# Editing a minibinder against a PadR-family protein

The target is a PadR N-terminal domain-containing transcription regulator from Microbacteriaceae: MYPEDRVQTNLRKGVLEWCALAVMRGGDVYGRDLARTLTGLGLLASEGSLYPLLSRLRESGWVQTRWVESASGPPRRYYRLTDAGRDAVTGFERTWAEVSASVDAALAPPGAAIPDVAEPPAPEPDTVVPQAQEGHPDA

The starting design is an 84-residue helical minibinder: MSPQQRAIALLRRLADQSPDLREGFFIAQDIADLMAAGRIRRAALNIETLRVNAAYYAPRMPELGRHYREAADELERAYRRAQQ

Computed backbone of the complex, before any changes:
């Protein structure tokens, strides 16, 4: 078992729930469509992994659900962001910008310094700890 | 077999028949994992999907309806015991 397989898995697991929430900003989503979108982004390895994810998001109070009649088949459960879920996505966007910039800086070759005009990410009031360190058993 | 294992086995048979029937199997697995982790209230919320599918299929495809209903019954029994 090679370390890069484990690194990729850990990185995807660390961002998956936030990306799922971000996709929901566009409106209510049917769970299977959400799975398809996340798989197409390379973030979801299997459809079966979706259901533990959605259960965690509902318990956190970040998504809510409703039943929608289907033309052919059982009613479908749709997922929608709560106000808390929207705030969580906004917080993640700031955190991701900061973390990704730090990683890029660490990965830069020696002597490939960032140009003098580069601006660091602003440390605005929401540099408060992102949820990725706490509260999710699978993070 | 535990009630959770019986529910999973019922819905695995459906999942083996068609990719379109895999959702129930995945939900039952998640419910069983939640119960094992002590997350009883979250597990109960997910049983509802199996009940919805059972009601839809009962008049249309009775064997599918029965599988969903029996799986939901097993999981609800496990849920009630876990609340004791």

The target's site includes a helical face running from Glu47 to Glu59, strand residues Trp67 and Arg77, and a loop from Ser72 to Pro75. The binder meets it with its second and third helices. All structures and binding effects here are inferred by computation, and none is observed experimentally. Every edit is made in the binder, and each mutant is compared with the working design, the best so far.

## Mutant 1

Q: Binder Phe26 rests on target Glu47, Gly48 and Tyr51, Ile27 on target Tyr51, and Leu45 grazes target Arg58 and Arg77. Would p.Phe26Leu/p.Ile27Gln/p.Leu45Tyr tighten or loosen the predicted grip?

A: Loosen it, so the starting design stays. No reliable bound arrangement emerges. Thinner hydrophobic cover over target Tyr51 or crowding by the new tyrosine could be responsible.

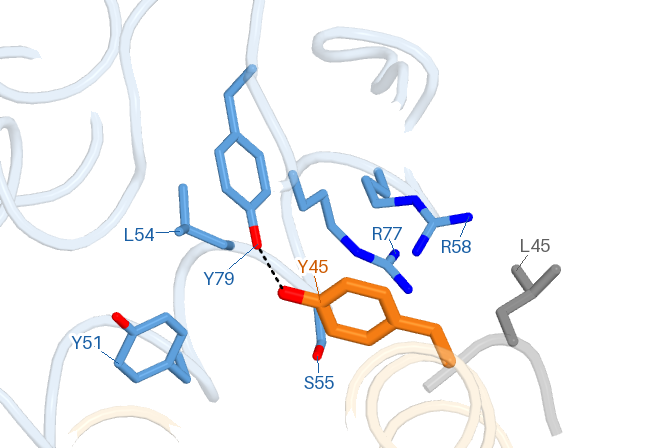
The p.Leu45Tyr edit near target Tyr51, Ser55, Arg58 and Arg77, with the old side chain gray, the new one orange and target residues blue. In every panel, a dashed line is a polar contact in that particular model; the text follows the consensus of the predictions, so the two can differ.

## Mutant 2

Q: Binder Leu34 only brushes target Ser55. Would p.Leu34Asp be a predicted step backward?

A: Yes, a large one, and the model cannot place the binder with confidence. So faint a contact does not explain this. Perhaps a charge here disturbs the binder's own helix packing.

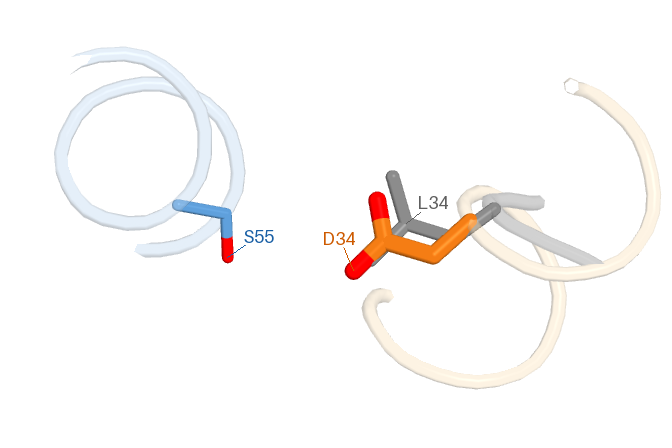
The p.Leu34Asp edit beside target Ser55, overlaid on the earlier design's pose.

## Mutant 3

Q: Binder Val52 sits against target Trp67 and Pro75. Is the target expected to be bound less tightly after p.Val52Ile?

A: Yes, less tightly, and the binder's placement becomes uncertain. Isoleucine adds just one carbon, which suggests that the space between these two target rings has little room to spare.

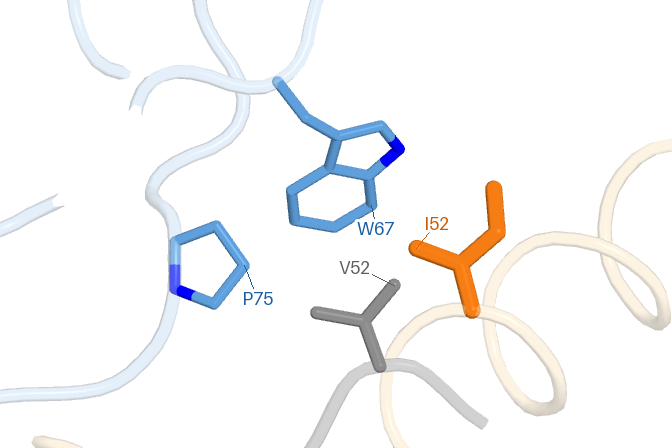
The p.Val52Ile edit with target Trp67 and Pro75.

## Mutant 4

Q: Binder Glu23 leans on target Tyr51, while Glu48 packs against and hydrogen-bonds to target Trp67 and forms a salt bridge with target Arg77. Is p.Glu23Asp/p.Glu48Lys predicted to be a poorer binder than the working design?

A: Yes, far poorer, with no dependable model of the complex. Lysine probably faces repulsion from target Arg77, though shortening binder residue 23 may also cost something.

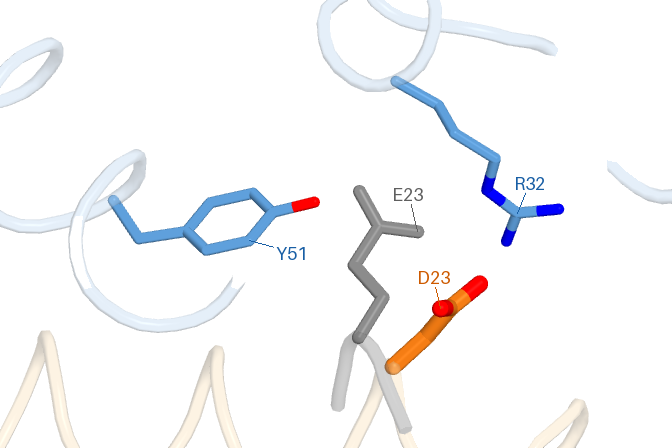
The p.Glu23Asp edit near target Arg32 and Tyr51, overlaid on the earlier design's pose.

## Mutant 5

Q: Binder Tyr56 lies on target Gly73 and Pro74 and hydrogen-bonds to the Gly73 backbone; Ala72, in the binder's fourth helix, makes no lasting contact. Would p.Tyr56Trp/p.Ala72Gly tighten or loosen the modelled grip?

A: Tighten it, and this becomes the working design. Tryptophan keeps the hydrogen bond and covers the target loop from Ser72 to Pro75, although binder Arg42 loses its bond to the backbone of target Ser55. The broader ring plausibly suits this proline-rich surface, but its effect is not separated from the glycine's.

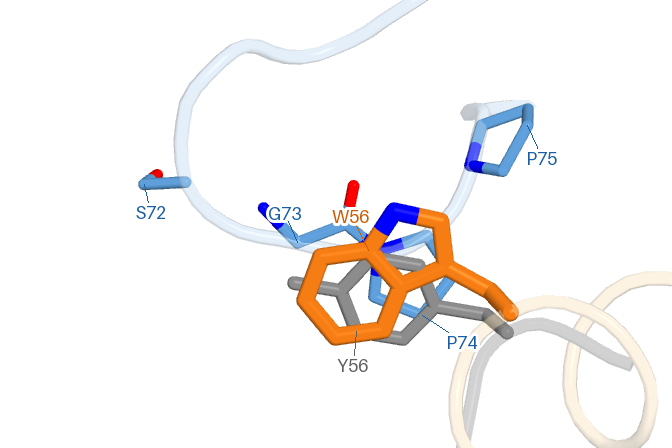
The p.Tyr56Trp edit against target Ser72, Gly73, Pro74 and Pro75.

## Mutant 6

Q: Binder Asp30 touches target Tyr51 and Pro52 and hydrogen-bonds to target Ser55, while Trp56 covers the loop. Would p.Asp30Ile/p.Trp56Gln set predicted binding back?

A: Yes, severely, leaving no convincing docked position. Isoleucine cannot form the side-chain hydrogen bond, and glutamine has no ring to lay on the target's prolines. Either loss could matter.

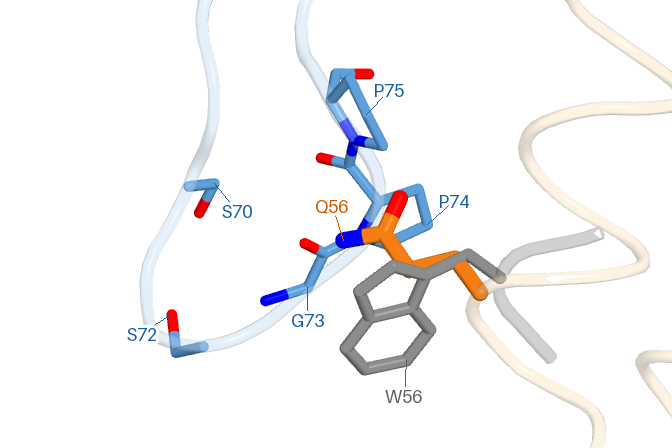
The p.Trp56Gln edit by target Ser72 through Pro75, overlaid on the earlier design's pose.

## Mutant 7

Q: Binder Glu48 engages target Trp67 and Arg77, and Tyr57 rests on target Pro74. Will the target be held less tightly in the model after p.Glu48Val/p.Tyr57Leu?

A: Yes, much less tightly, and where the binder sits is unclear. The pair removes both an acid beside arginine and an aromatic ring against proline, so the cost may be shared.

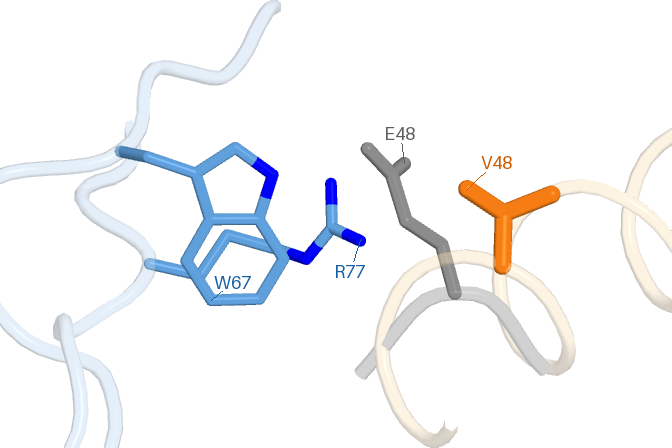
The p.Glu48Val edit near target Trp67 and Arg77, overlaid on the earlier design's pose.

## Mutant 8

Q: Binder Glu23 lies against target Tyr51. Does p.Glu23Lys make a poorer predicted binder than the working design?

A: Yes, a much poorer one, without a trustworthy pose. This lone edit shows that the position matters. Target Arg32 is nearby, so a positive charge is probably unwelcome.

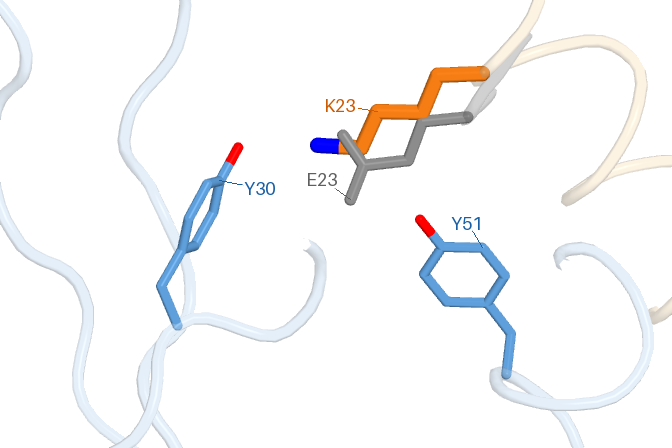
The p.Glu23Lys edit with target Tyr30 and Tyr51.

## Mutant 9

Q: Binder Phe26 covers target Glu47, Gly48 and Tyr51, Arg42 lies against target Glu59, and Glu48 engages target Trp67 and Arg77. Would p.Phe26Ser/p.Arg42Tyr/p.Glu48Lys strengthen or weaken the computed hold?

A: Weaken it greatly, and the model settles on no clear arrangement. Lost packing and two less favorable charge pairings are all plausible causes that cannot be told apart here.

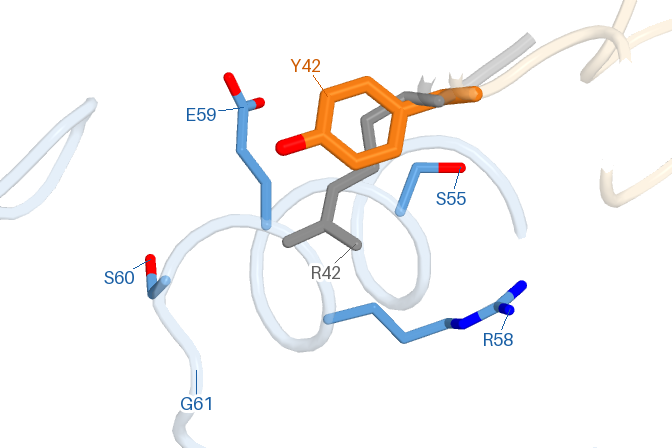
The p.Arg42Tyr edit near target Ser55, Arg58 and Glu59, overlaid on the earlier design's pose.

## Mutant 10

Q: Binder Thr49 packs against target Trp67 and hydrogen-bonds to target Arg77. Would p.Thr49Met be a step backward in the prediction?

A: Yes, binding is expected to worsen. Methionine still touches Trp67 but loses the hydrogen bond. Binder Asn46 picks up a bond to target Arg77, while Glu48 loses its salt bridge there and Asp30 slips off target Tyr51. Threonine's small size and hydroxyl likely help organize this polar cluster.

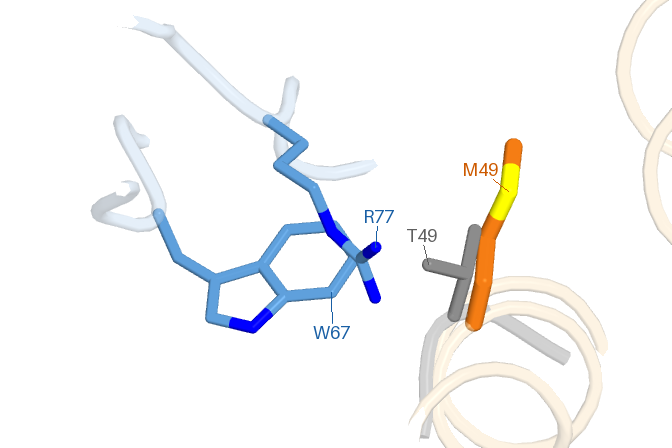
The p.Thr49Met edit with target Trp67 and Arg77.

## Mutant 11

Q: Binder Glu48 has its hydrogen bond and packing with target Trp67 and its salt bridge with target Arg77. Is the target predicted to be bound less tightly after p.Glu48Asp?

A: No, far more tightly, making this the working design. Aspartate keeps the salt bridge but leaves Trp67. Binder Arg42 gains hydrogen bonds to target Ser55 and the Pro52 backbone, while nearing the like-charged target Arg56. Binder Asp30 loses contact with target Tyr51, and Asn46 its bond to target Ser55. The shorter acid may let the helix settle differently, but these mixed changes do not explain so large a gain.

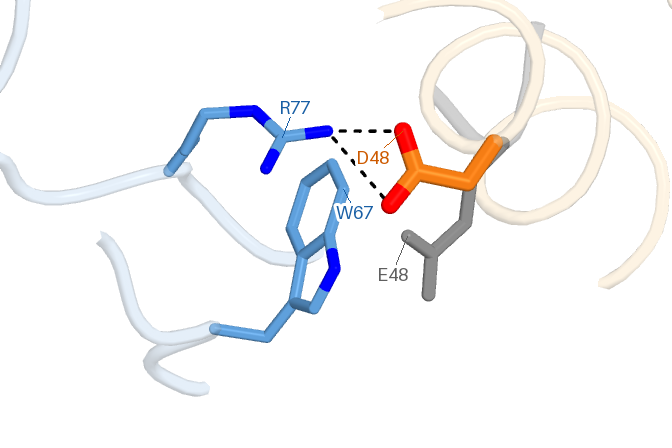
The p.Glu48Asp edit with target Trp67 and Arg77.

## Mutant 12

Q: Gln4 and Ala7, in the binder's first helix, have no steady target contact, and Asp48 pairs with target Arg77. Is p.Gln4Met/p.Ala7Leu/p.Asp48Glu expected to bind more poorly than the working design?

A: No, better, and all three edits are carried forward. Glu48 regains target Trp67, without the salt bridge. Binder Pro19 now meets target Arg32, Asp20 meets target Pro74, and Glu23 hydrogen-bonds to target Tyr30. Binder Arg42 loses its new hydrogen bonds, and Asn53 leaves target Pro74.

Met4 and Leu7 stay clear of the target. Since glutamate alone previously did worse than aspartate, they may help indirectly, perhaps by adjusting the binder's helix packing.

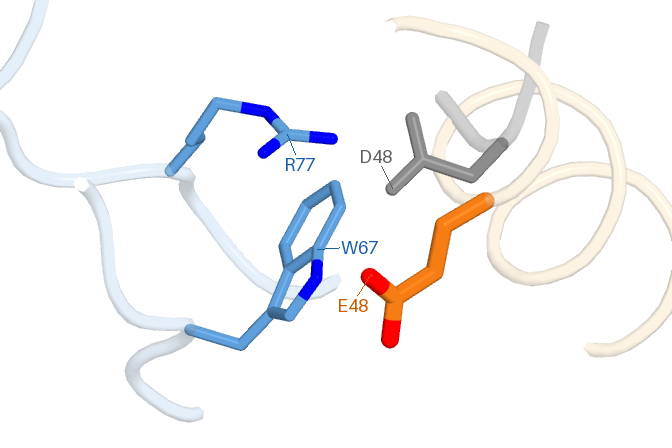
The p.Asp48Glu edit with target Trp67 and Arg77.

## Mutant 13

Q: Binder Pro19 rests on target Arg32, and Leu34 skims target Ser55. Binder Glu23 now forms a salt bridge with target Arg32, plus packing and hydrogen bonds with target Tyr30 and Tyr51. Would p.Pro19Gln/p.Glu23Phe/p.Leu34Met tighten or loosen the predicted grip?

A: Loosen it sharply. Phe23 only packs on target Arg32, which Gln19 scarcely reaches, and Met34 grazes target Pro52. Binder Asp20 and Arg22 lose salt bridges to target Arg32 and Glu47, respectively, and Phe26 leaves Glu47. New contacts from binder Asp30 and Arg42 apparently cannot compensate. Losing the acid at 23 is a likely cause, though not isolated here.

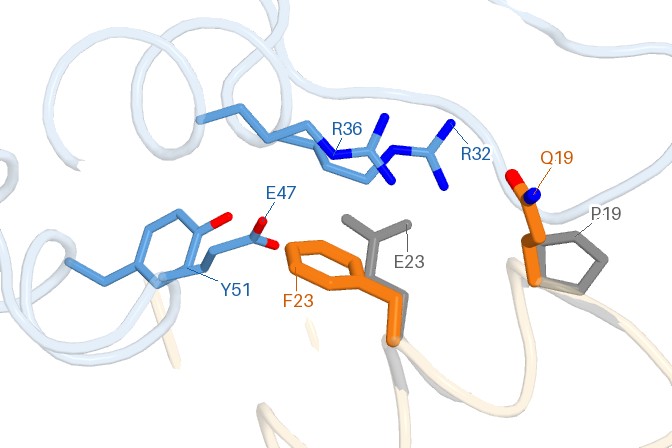
The p.Glu23Phe/p.Pro19Gln edits near target Arg32, Glu47 and Tyr51, with the old binder laid onto the new pose.

## Mutant 14

Q: Binder Phe26 lies across target Glu47, Gly48 and Tyr51, and Ile27 also touches Tyr51. Would p.Phe26Met/p.Ile27Arg be a computed step backward?

A: Yes, modelled binding worsens. Both new residues keep the old packing partners, and Arg27 adds a hydrogen bond to target Tyr79. However, it also comes close to target Arg77. That repulsion, or the loss of phenylalanine's flat ring, may outweigh the added bond.

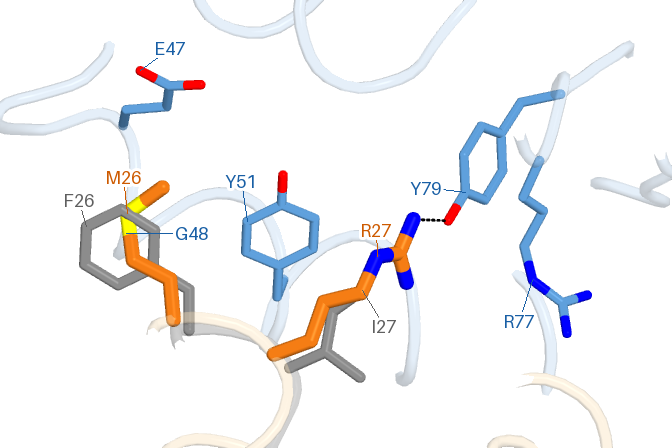
The p.Phe26Met/p.Ile27Arg edits with target Glu47, Gly48, Tyr51, Arg77 and Tyr79.

## Mutant 15

Q: Binder Arg22 forms a salt bridge with target Glu47, and Trp56 spans target Gly73 to Pro75, bonding to the Gly73 backbone. Will predicted binding be less tight after p.Arg22Lys/p.Trp56Tyr?

A: No, about equally tight, and the working design stays. Lys22 hardly reaches Glu47, while Tyr56 keeps the backbone bond and packing on Gly73 and Pro74. Neither that salt bridge nor the Pro75 contact seems essential, which tempers the case for tryptophan in mutant 5.

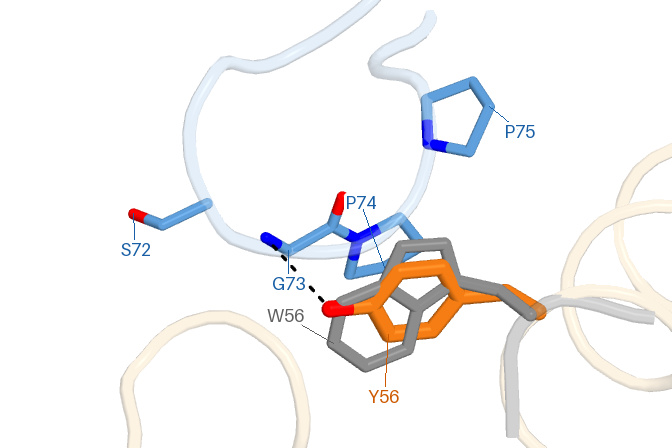
The p.Trp56Tyr edit against target Ser72, Gly73, Pro74 and Pro75.

## Mutant 16

Q: Binder Asp30 contacts target Tyr51, Pro52 and Ser55. Binder Arg42 packs along target Ser55, Arg56 and Glu59, forming a salt bridge with the last, and Asn46 hydrogen-bonds to target Arg58. Is p.Asp30Asn/p.Arg42Ser/p.Asn46Arg a poorer binder in the model?

A: Yes, poorer, so it is set aside. Asn30 preserves the old contacts, but Ser42 reaches only target Glu59, with a hydrogen bond replacing the salt bridge. Arg46 bonds to target Tyr79 while approaching target Arg58 and Arg77, and binder Leu45 loses target Glu59. A poorer charge match is the likely explanation.

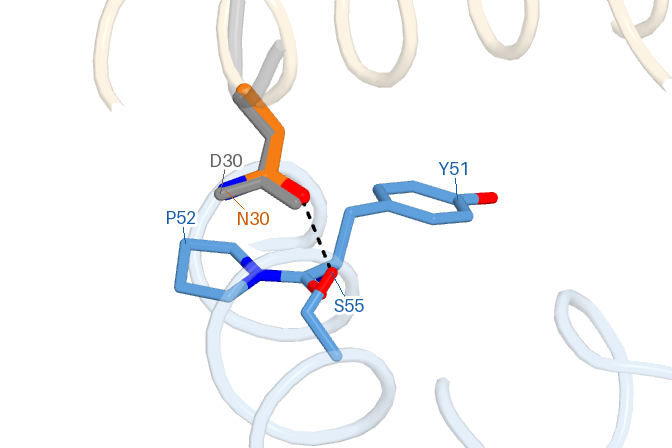
The p.Asp30Asn edit with target Tyr51, Pro52 and Ser55.

## What the target wants

The best design overall is mutant 12, carrying p.Gln4Met/p.Ala7Leu/p.Tyr56Trp/p.Ala72Gly. Its interface is confidently modelled, and it is predicted to bind far better than the start.

Its sequence is: MSPMQRLIALLRRLADQSPDLREGFFIAQDIADLMAAGRIRRAALNIETLRVNAAWYAPRMPELGRHYREAGDELERAYRRAQQ

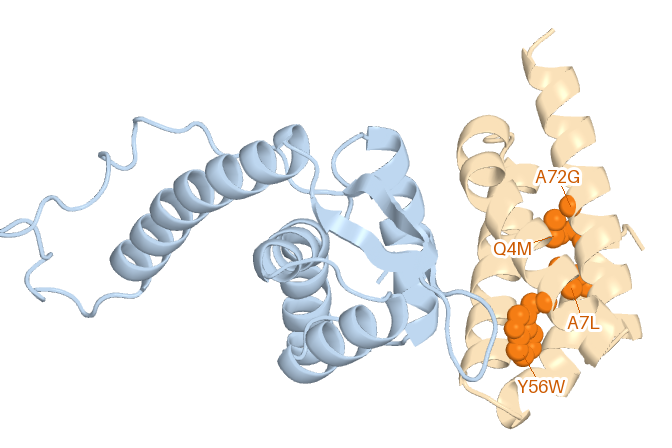
The final complex, with the target pale blue, the binder pale orange and side chains that differ from the start as orange spheres.

On the binder's second helix, the predictions favor Glu23 facing target Tyr30, Arg32 and Tyr51, hydrophobic Phe26 and Ile27 over target Tyr51, and a hydrogen-bonding residue at 30 for target Ser55. On the third, they favor Arg42 opposite target Glu59, neutral Asn46 by target Arg58, an acid at 48, and compact Thr49 and Val52 against target Trp67. The target loop appears to suit tryptophan or tyrosine at binder position 56, with Tyr57 alongside. Several of these preferences rest on combined edits.

Single edits argue most directly against lysine at binder position 23, aspartate at 34, methionine at 49 and isoleucine at 52. More broadly, the predictions favor keeping new positive charges away from target Arg32, Arg58 and Arg77.